# Sequence changes in a nanobody against ribonuclease P protein component 4

The target is ribonuclease P protein component 4 from Methanocella.

Target sequence: MKGKSKKGRDQRSFNVDLANQRIERLFEMAAEVYPERPDLADRYVDIARRISMRHRVSIPRELKRNVCKDCYAYLRPGSNARVRADGHNVVITCLKCGGVRRYPYK

Starting nanobody, numbered sequentially like the target: EVQLVESGGGLVEAGGSLRLSCVASGLTEGGIASAWFRQVPGQEREFVSHISSSRQTVYYADSVKGRFTISRDNAKNAMYLQMNELKPDDTAVYYCAATKSWDHWSVPDDFLTFWGQGTQVTVSS

Predicted complex (target, then binder):
């Protein structure tokens, strides 16, 4: 590694923080627009996924539940995502593509 | 010890109203009551409504949207579900649930879900 100033390292940390904030903001926007424009909610999720890949930051696990793992649609609990609990798992079913994911609870 | 106690269920005619309450104890260390589910015999518990810790974000299942209202009183550590325009299809046992990390935008990896024992809502036609 080339010797870098503190400023260079601080800039990378700042860029990662900014990317995380943008991702969180995009999911907030998706939740707000979903009732009127579910297509726009999907677009916001797509942008968030692109930011995640570009900056190599993970989408927070909670927010991953709002994205279908198969078709990448924005998932709204109780609307286009069926949410059930079976005693050990919260089970989320995407009603757009039929994808199913289980999330255990302790 | 975390405990959730639901109340407010009962028998009501279609078109009527009920208000469910969920009072939590011990949750300040382990979570906050944040969601309502309901269960018809022979089926798994189904999502009804969720309210974030900040009370700024609420979700409703499409089947209850416009008729049910979720709210919280953080000082009393209580969560409520106001149920208006009740239909026979709303007949179920209603459960409140809490998770340790349910703040929508800062949630850590693990779920820790506590359930109440449920309160029966029966809607006659």
């Amino acid at each position: 590694m080339k010797g870098k100033s503190k400023k260079g390292r601080d800039q990378r940390s700042f860029n990662v923080d900014l990317a995380n904030q943008r991702i969180e903001r995009l999911f907030e926007m998706a939740a707000e627009v979903y009732p009127e424009r579910p297509d726009l909610a999907d677009r916001y999720v797509d942008i968030a996924r692109r930011i995640s890949m570009r900056h190599r930051v993970s989408i927070p696990r909670e927010l991953k539940r709002n994205v279908c793992k198969d078709c990448y649609a924005y998932l709204r609990p109780g609307s286009n995502a069926r949410v059930r609990a079976d005693g050990h798992n919260v089970v989320i079913t995407c009603l757009k593509c039929g994808g199913v994911r289980r999330y255990p609870y302790k | 010890e975390v405990q959730l106690v639901e109340s407010g269920g009962g028998l009501v005619e279609a078109g009527g109203s009920l208000r469910l309450s969920c009072v939590a104890s011990g949750l300040t260390e382990g979570g906050i009551a944040s969601a309502w589910f309901r269960q018809v015999p022979g089926q798994e518990r189904e999502f009804v409504s969720h309210i974030s810790s900040s009370r700024q974000t609420v979700y409703y299942a499409d089947s209850v949207k416009g008729r049910f209202t979720i709210s919280r009183d953080n000082a009393k550590n209580a969560m409520y579900l106001q149920m208006n325009e009740l239909k026979p299809d709303d007949t179920a046992v209603y459960y409140c649930a809490a998770t340790k990390s349910w703040d929508h935008w800062s949630v850590p990896d693990d779920f820790l879900t506590f359930w109440g024992q449920g309160t029966q809502v029966t809607v006659s036609s």

All structures and outcomes here are computed predictions, and none rests on a binding measurement.

## 1. What does Y59E+F111N do to the starting design?

Predicted binding is weaker. In the starting nanobody, Tyr59 of CDR2 rests against the target's Arg76, and Phe111 of CDR3 against its Arg65 and Tyr103. Glutamate might in principle pair with arginine, but the variant has no reliable pose, and the two effects cannot be separated. The starting design remains the template, the best sequence so far.

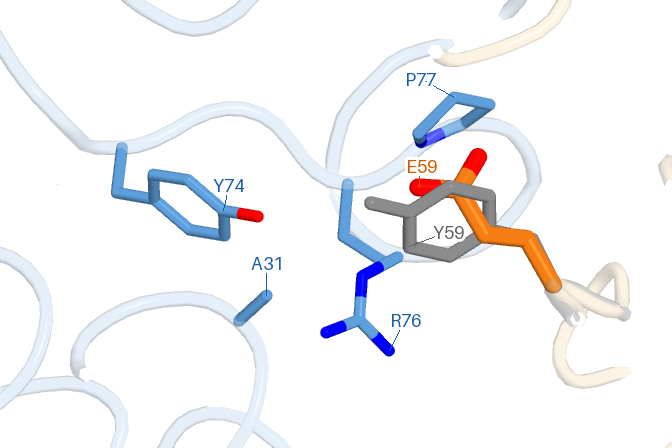
Y59E near the target's Tyr74, Arg76 and Pro77, with the old side chain gray, the new one orange and target residues blue. These views use one predicted model apiece and draw its polar contacts as dashes; the description keeps to bonds found in a majority of the models.

## 2. How does V107K fare in CDR3?

Predicted binding is essentially unchanged. The nanobody's Val107 lies against the target's Glu62, while lysine only grazes target Arg61. The added positive charge finds no salt bridge, and the valine contact seems dispensable. The template keeps valine.

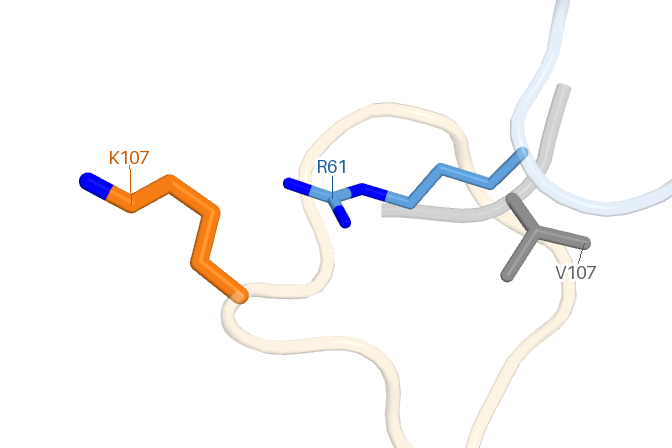
V107K beside the target's Arg61.

## 3. What follows from W105E+D109V?

The modelled interface deteriorates sharply. The nanobody's Trp105 has no steady contact in this template, but its Asp109 forms a salt bridge with target Arg61, which valine cannot do. That loss may contribute, although with two CDR3 substitutions and no dependable pose the cause is uncertain. Neither is kept.

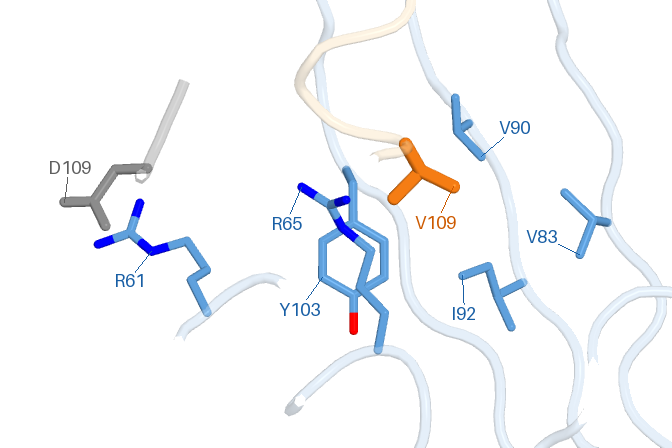
D109V amid the target's Arg61, Arg65, Val90 and Ile92.

## 4. What about H104Y+W105H?

This pair is expected to hurt. Neither His104 nor Trp105 in the template's CDR3 touches the target consistently, and the variant cannot be placed with confidence. The contacts leave the result unexplained, though exchanging rings could alter the loop's shape. The template stands.

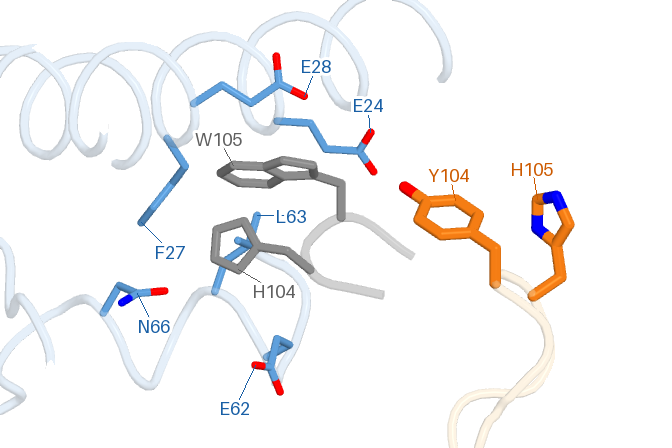
H104Y+W105H near the target's Phe27, Glu62, Leu63 and Asn66.

## 5. How does the complex respond to Q56R+F111S?

The modelled interface improves greatly. Position 56 in CDR2 has no steady target contact as either glutamine or arginine, and Ser111 gives up the packing of Phe111 against the target's Arg65 and Tyr103.

The gains appear elsewhere. The nanobody's Glu46 now forms a salt bridge with target Arg84, its Asp110 forms one with target Arg61, and its Asp109 settles against target Arg65. Removing the bulky ring may let CDR3 sit differently, but neither substitution can be credited alone. Q56R+F111S becomes the template.

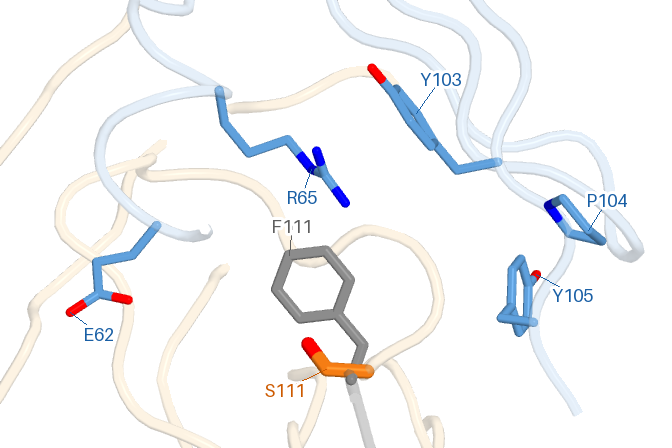
F111S near the target's Arg65, Tyr103 and Tyr105.

## 6. What is the effect of Y59E+S101D?

It is predicted to diminish binding severely, and no convincing pose emerges. The nanobody's Tyr59 now lies against both Arg76 and Pro77 of the target, whereas Ser101 in CDR3 has no steady partner. Both variants containing Y59E lose ground, suggesting that this patch prefers a ring to a carboxylate, though each carries a second substitution. The pair is discarded.

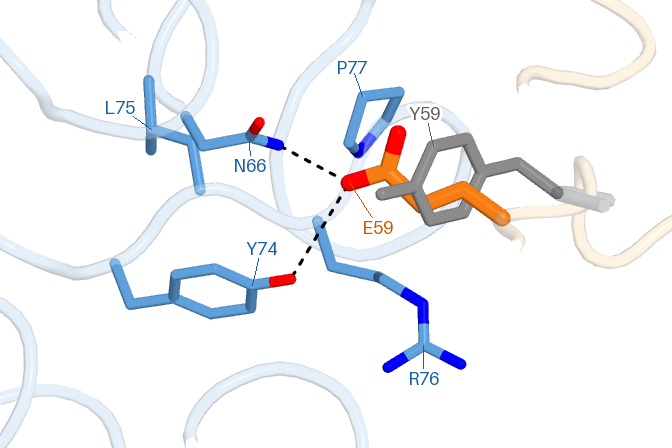
Y59E with the target's Asn66, Arg76 and Pro77.

## 7. What happens with P108Y?

Predicted binding is much weaker. Pro108 in CDR3 only brushes the target's Val90, and the tyrosine variant has no trustworthy pose. So faint a contact hardly accounts for the drop. Proline restricts the backbone, so it may be holding the loop in shape, and it stays in the template.

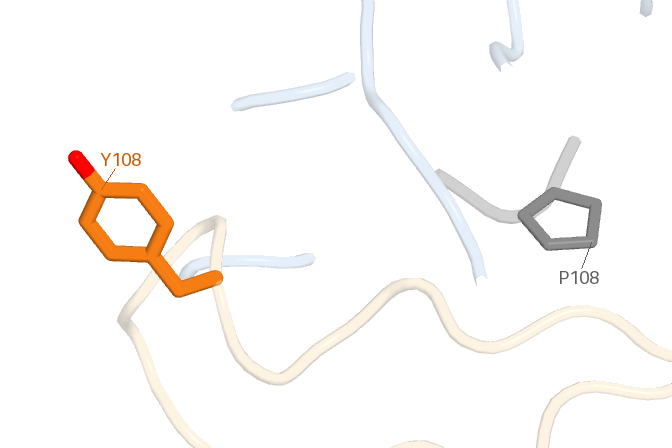
P108Y, with no target residue close enough to be drawn.

## 8. How does S52R play out in CDR2?

The substitution is expected to hurt badly. The nanobody's Ser52 makes no lasting target contact, and with arginine the complex has no well-defined arrangement. One possible reason is that a long, charged side chain cannot fit where the small serine sits. Serine is retained.

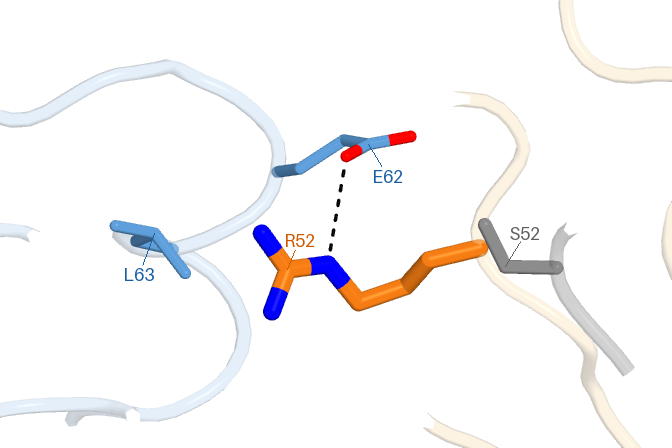
S52R near the target's Glu62 and Leu63.

## 9. Where does S106N leave the design?

Predicted binding falls steeply. Ser106 in CDR3 just reaches the target's Pro77, while asparagine lies against target Arg65, and the nanobody's Leu112 gains a contact with target Lys106. These contacts do not explain the decline, and they show that added contacts need not mean a better design. The template is unchanged.

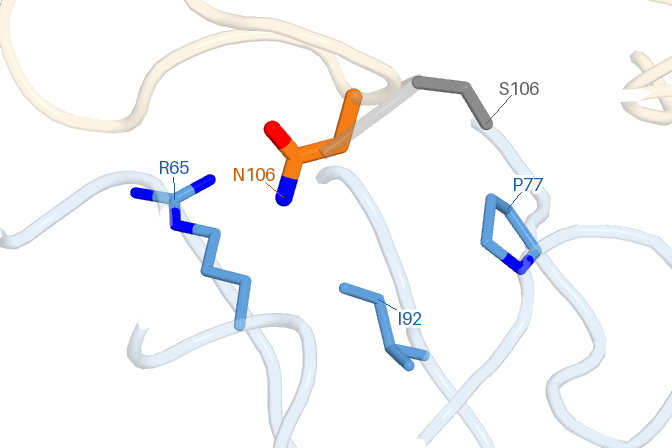
S106N among the target's Arg65, Pro77 and Ile92.

## 10. What comes of D109P+D110P?

The modelled interface deteriorates. In the template's CDR3, Asp109 forms salt bridges with the target's Arg61 and Arg65, and Asp110 forms one with Arg61. In their place, Pro109 skims target Val90, and Pro110 nestles against the target's Arg65, Val90 and Ile92. The nanobody's Pro108 gains a contact with target Pro77, while its Tyr59 loses one.

The new packing apparently fails to make up for losing both charges, or for stiffening the loop. The aspartates stay.

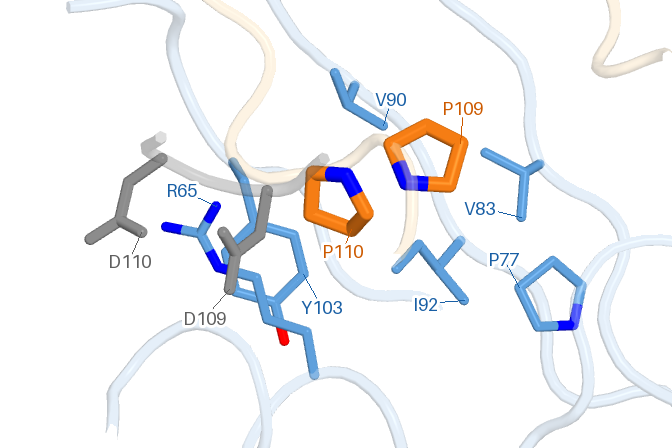
D109P+D110P near the target's Arg65, Pro77, Val90 and Ile92.

## 11. And D110F by itself?

Predicted binding holds about level. The nanobody gives up the salt bridge from Asp110 to target Arg61, and phenylalanine makes only glancing contact with target Val90. Its Tyr59 also stops packing against target Pro77, and its Asp109 against target Arg65.

The Asp110 bridge thus looks dispensable, so the loss in round 10 more likely involves position 109 or the prolines themselves. D110F is not adopted.

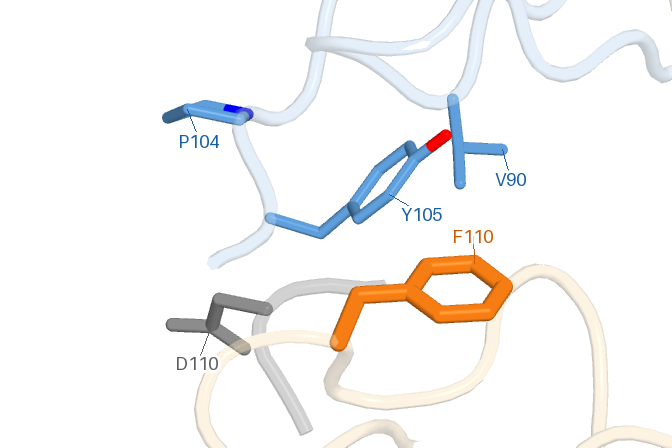
D110F near the target's Val90, Pro104 and Tyr105.

## 12. What does W105E+P108R bring?

It is predicted to diminish binding drastically, with no reliable pose. In this template the nanobody's Trp105 lies against the target's Arg65, Asn66, Pro77 and Ile92, a broad surface that glutamate would cover poorly. The pair also removes Pro108, which only brushes target Val90 but whose replacement alone is costly in round 7. Either substitution could be responsible, and both are dropped.

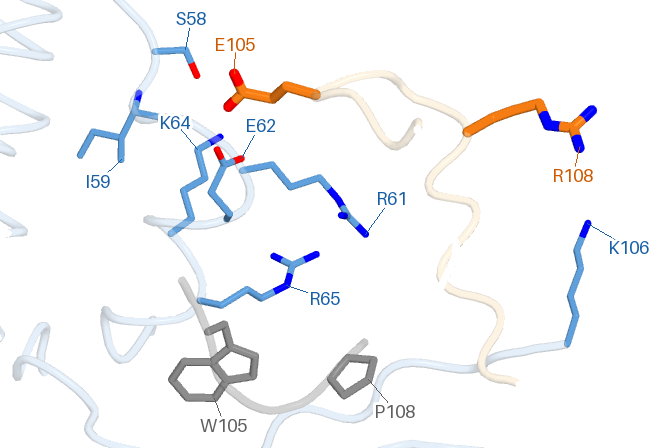
W105E+P108R near the target's Arg61, Glu62, Lys64 and Arg65.

## 13. How does the design take L112N?

Predicted binding is weaker. Leu112 in CDR3 lightly touches the target's Val90 and Tyr105, whereas asparagine has no steady contact. A nonpolar side chain may suit this spot better, either for those touches or for supporting the loop. Leucine remains.

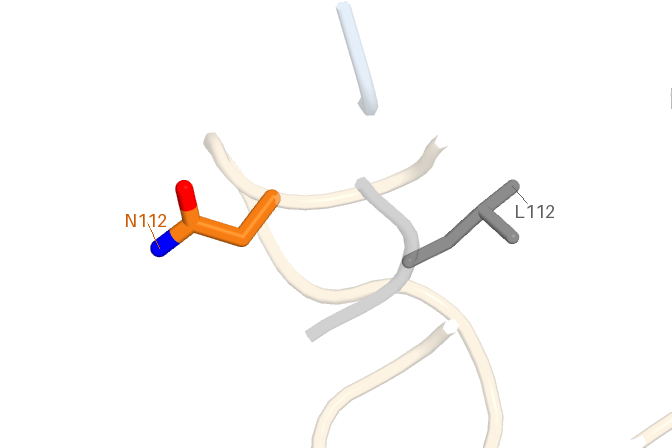
L112N, with no target residue near enough to be shown.

## 14. What does T57W change?

It is predicted to boost binding. Thr57 in CDR2 has no steady contact, but tryptophan lies against Phe27, Glu28 and Leu63 on the target's helices. Its large ring plausibly covers nonpolar surface that threonine cannot reach.

The pose also shifts. The nanobody's Arg56 gains a salt bridge with target Glu24, and its Asp103 comes to rest against target Arg61. In exchange, the nanobody's Glu46 stops packing against target Arg84, its His104 leaves target Leu63, and its Asp110 loses the bridge to Arg61. T57W joins the template.

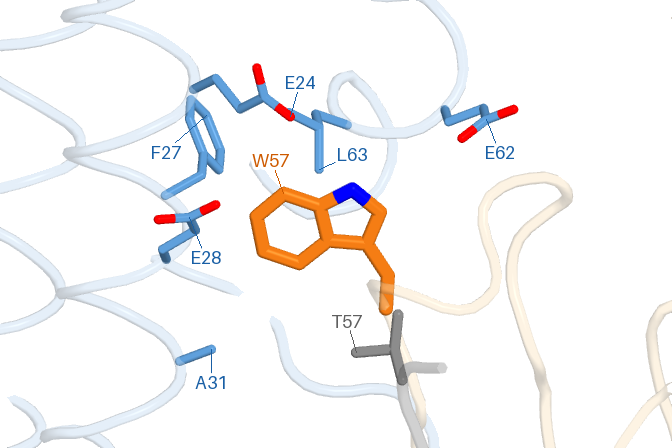
T57W with the target's Glu24, Phe27, Glu28 and Leu63.

## 15. How does S52R fare on the new template?

The modelled interface deteriorates severely. The nanobody's Ser52 now sits at the edge of target Glu62, seemingly a natural partner for arginine, yet the variant again has no dependable pose. The same result on two templates suggests that a nearby opposite charge cannot compensate for a poor fit. Ser52 stays.

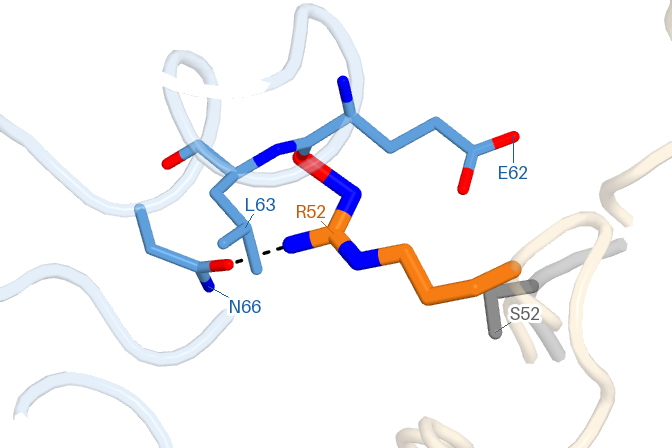
S52R near the target's Glu62, Leu63 and Asn66.

## 16. What is the result of S106D?

It is expected to make little difference. Neither serine nor aspartate at this CDR3 position contacts the target steadily, although the nanobody's Ser52 now packs against target Glu62. Aspartate is about as large as the asparagine of round 9, so size alone is an unlikely explanation for that earlier loss, though the templates differ. Serine is kept.

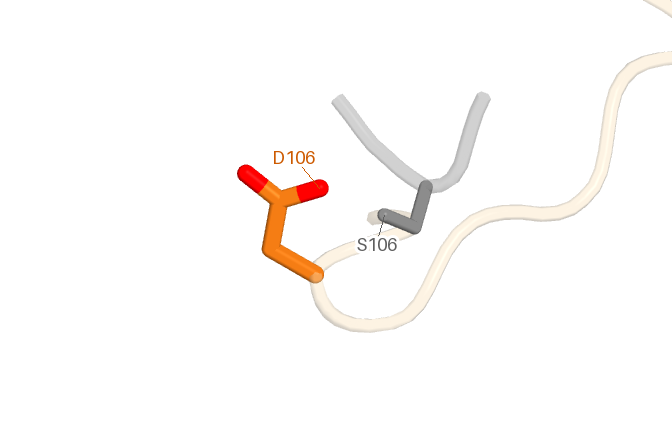
S106D, with no target residue close enough to appear.

## Which design comes out best, and what does this target favor?

The best design is the round 14 template, Q56R+T57W+F111S. Its predicted binding is much stronger than that of the starting nanobody, and its interface is modelled with moderate confidence.

Final sequence: EVQLVESGGGLVEAGGSLRLSCVASGLTEGGIASAWFRQVPGQEREFVSHISSSRRWVYYADSVKGRFTISRDNAKNAMYLQMNELKPDDTAVYYCAATKSWDHWSVPDDSLTFWGQGTQVTVSS

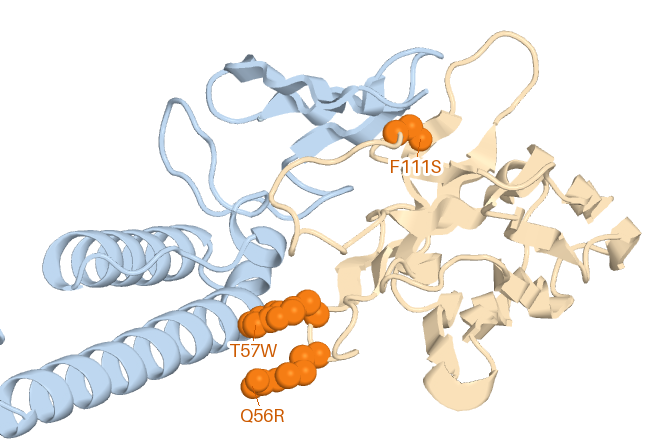
The whole final complex, with the target pale blue, the nanobody pale orange and the side chains that differ from the start as orange spheres.

The predictions favor keeping a set of framework contacts that no round alters. The nanobody's Arg45 and Phe47 form backbone hydrogen bonds with the target's strand residues Ala85 and Val83. Its aromatic Phe37, Phe47 and Trp115 cover the target's Pro77, Val83, Ala85 and Tyr105. Its acidic Glu46 pairs with target Arg84, and its Asp62 hydrogen-bonds to target Gly78 and Ser79.

In CDR2, the models favor a large aromatic at 57 against the target's Phe27 and Leu63, the only gain traced to a single substitution. Beside it, the positive Arg56 pairs with the target's Glu24 and Glu28, while Tyr59 lies against target Arg76 and Pro77 and hydrogen-bonds to target Asn66. In CDR3, the acidic Asp103 pairs with target Arg61. Proline at 108 and leucine at 112 are preferred to the replacements tried, and serine at 111 helps only as part of a tested pair.

The predictions argue against arginine at nanobody position 52, asparagine at 106 or 112, and tyrosine at 108. Less certainly, because these appear only in pairs, they disfavor glutamate at 59 and replacing Trp105 or Asp109.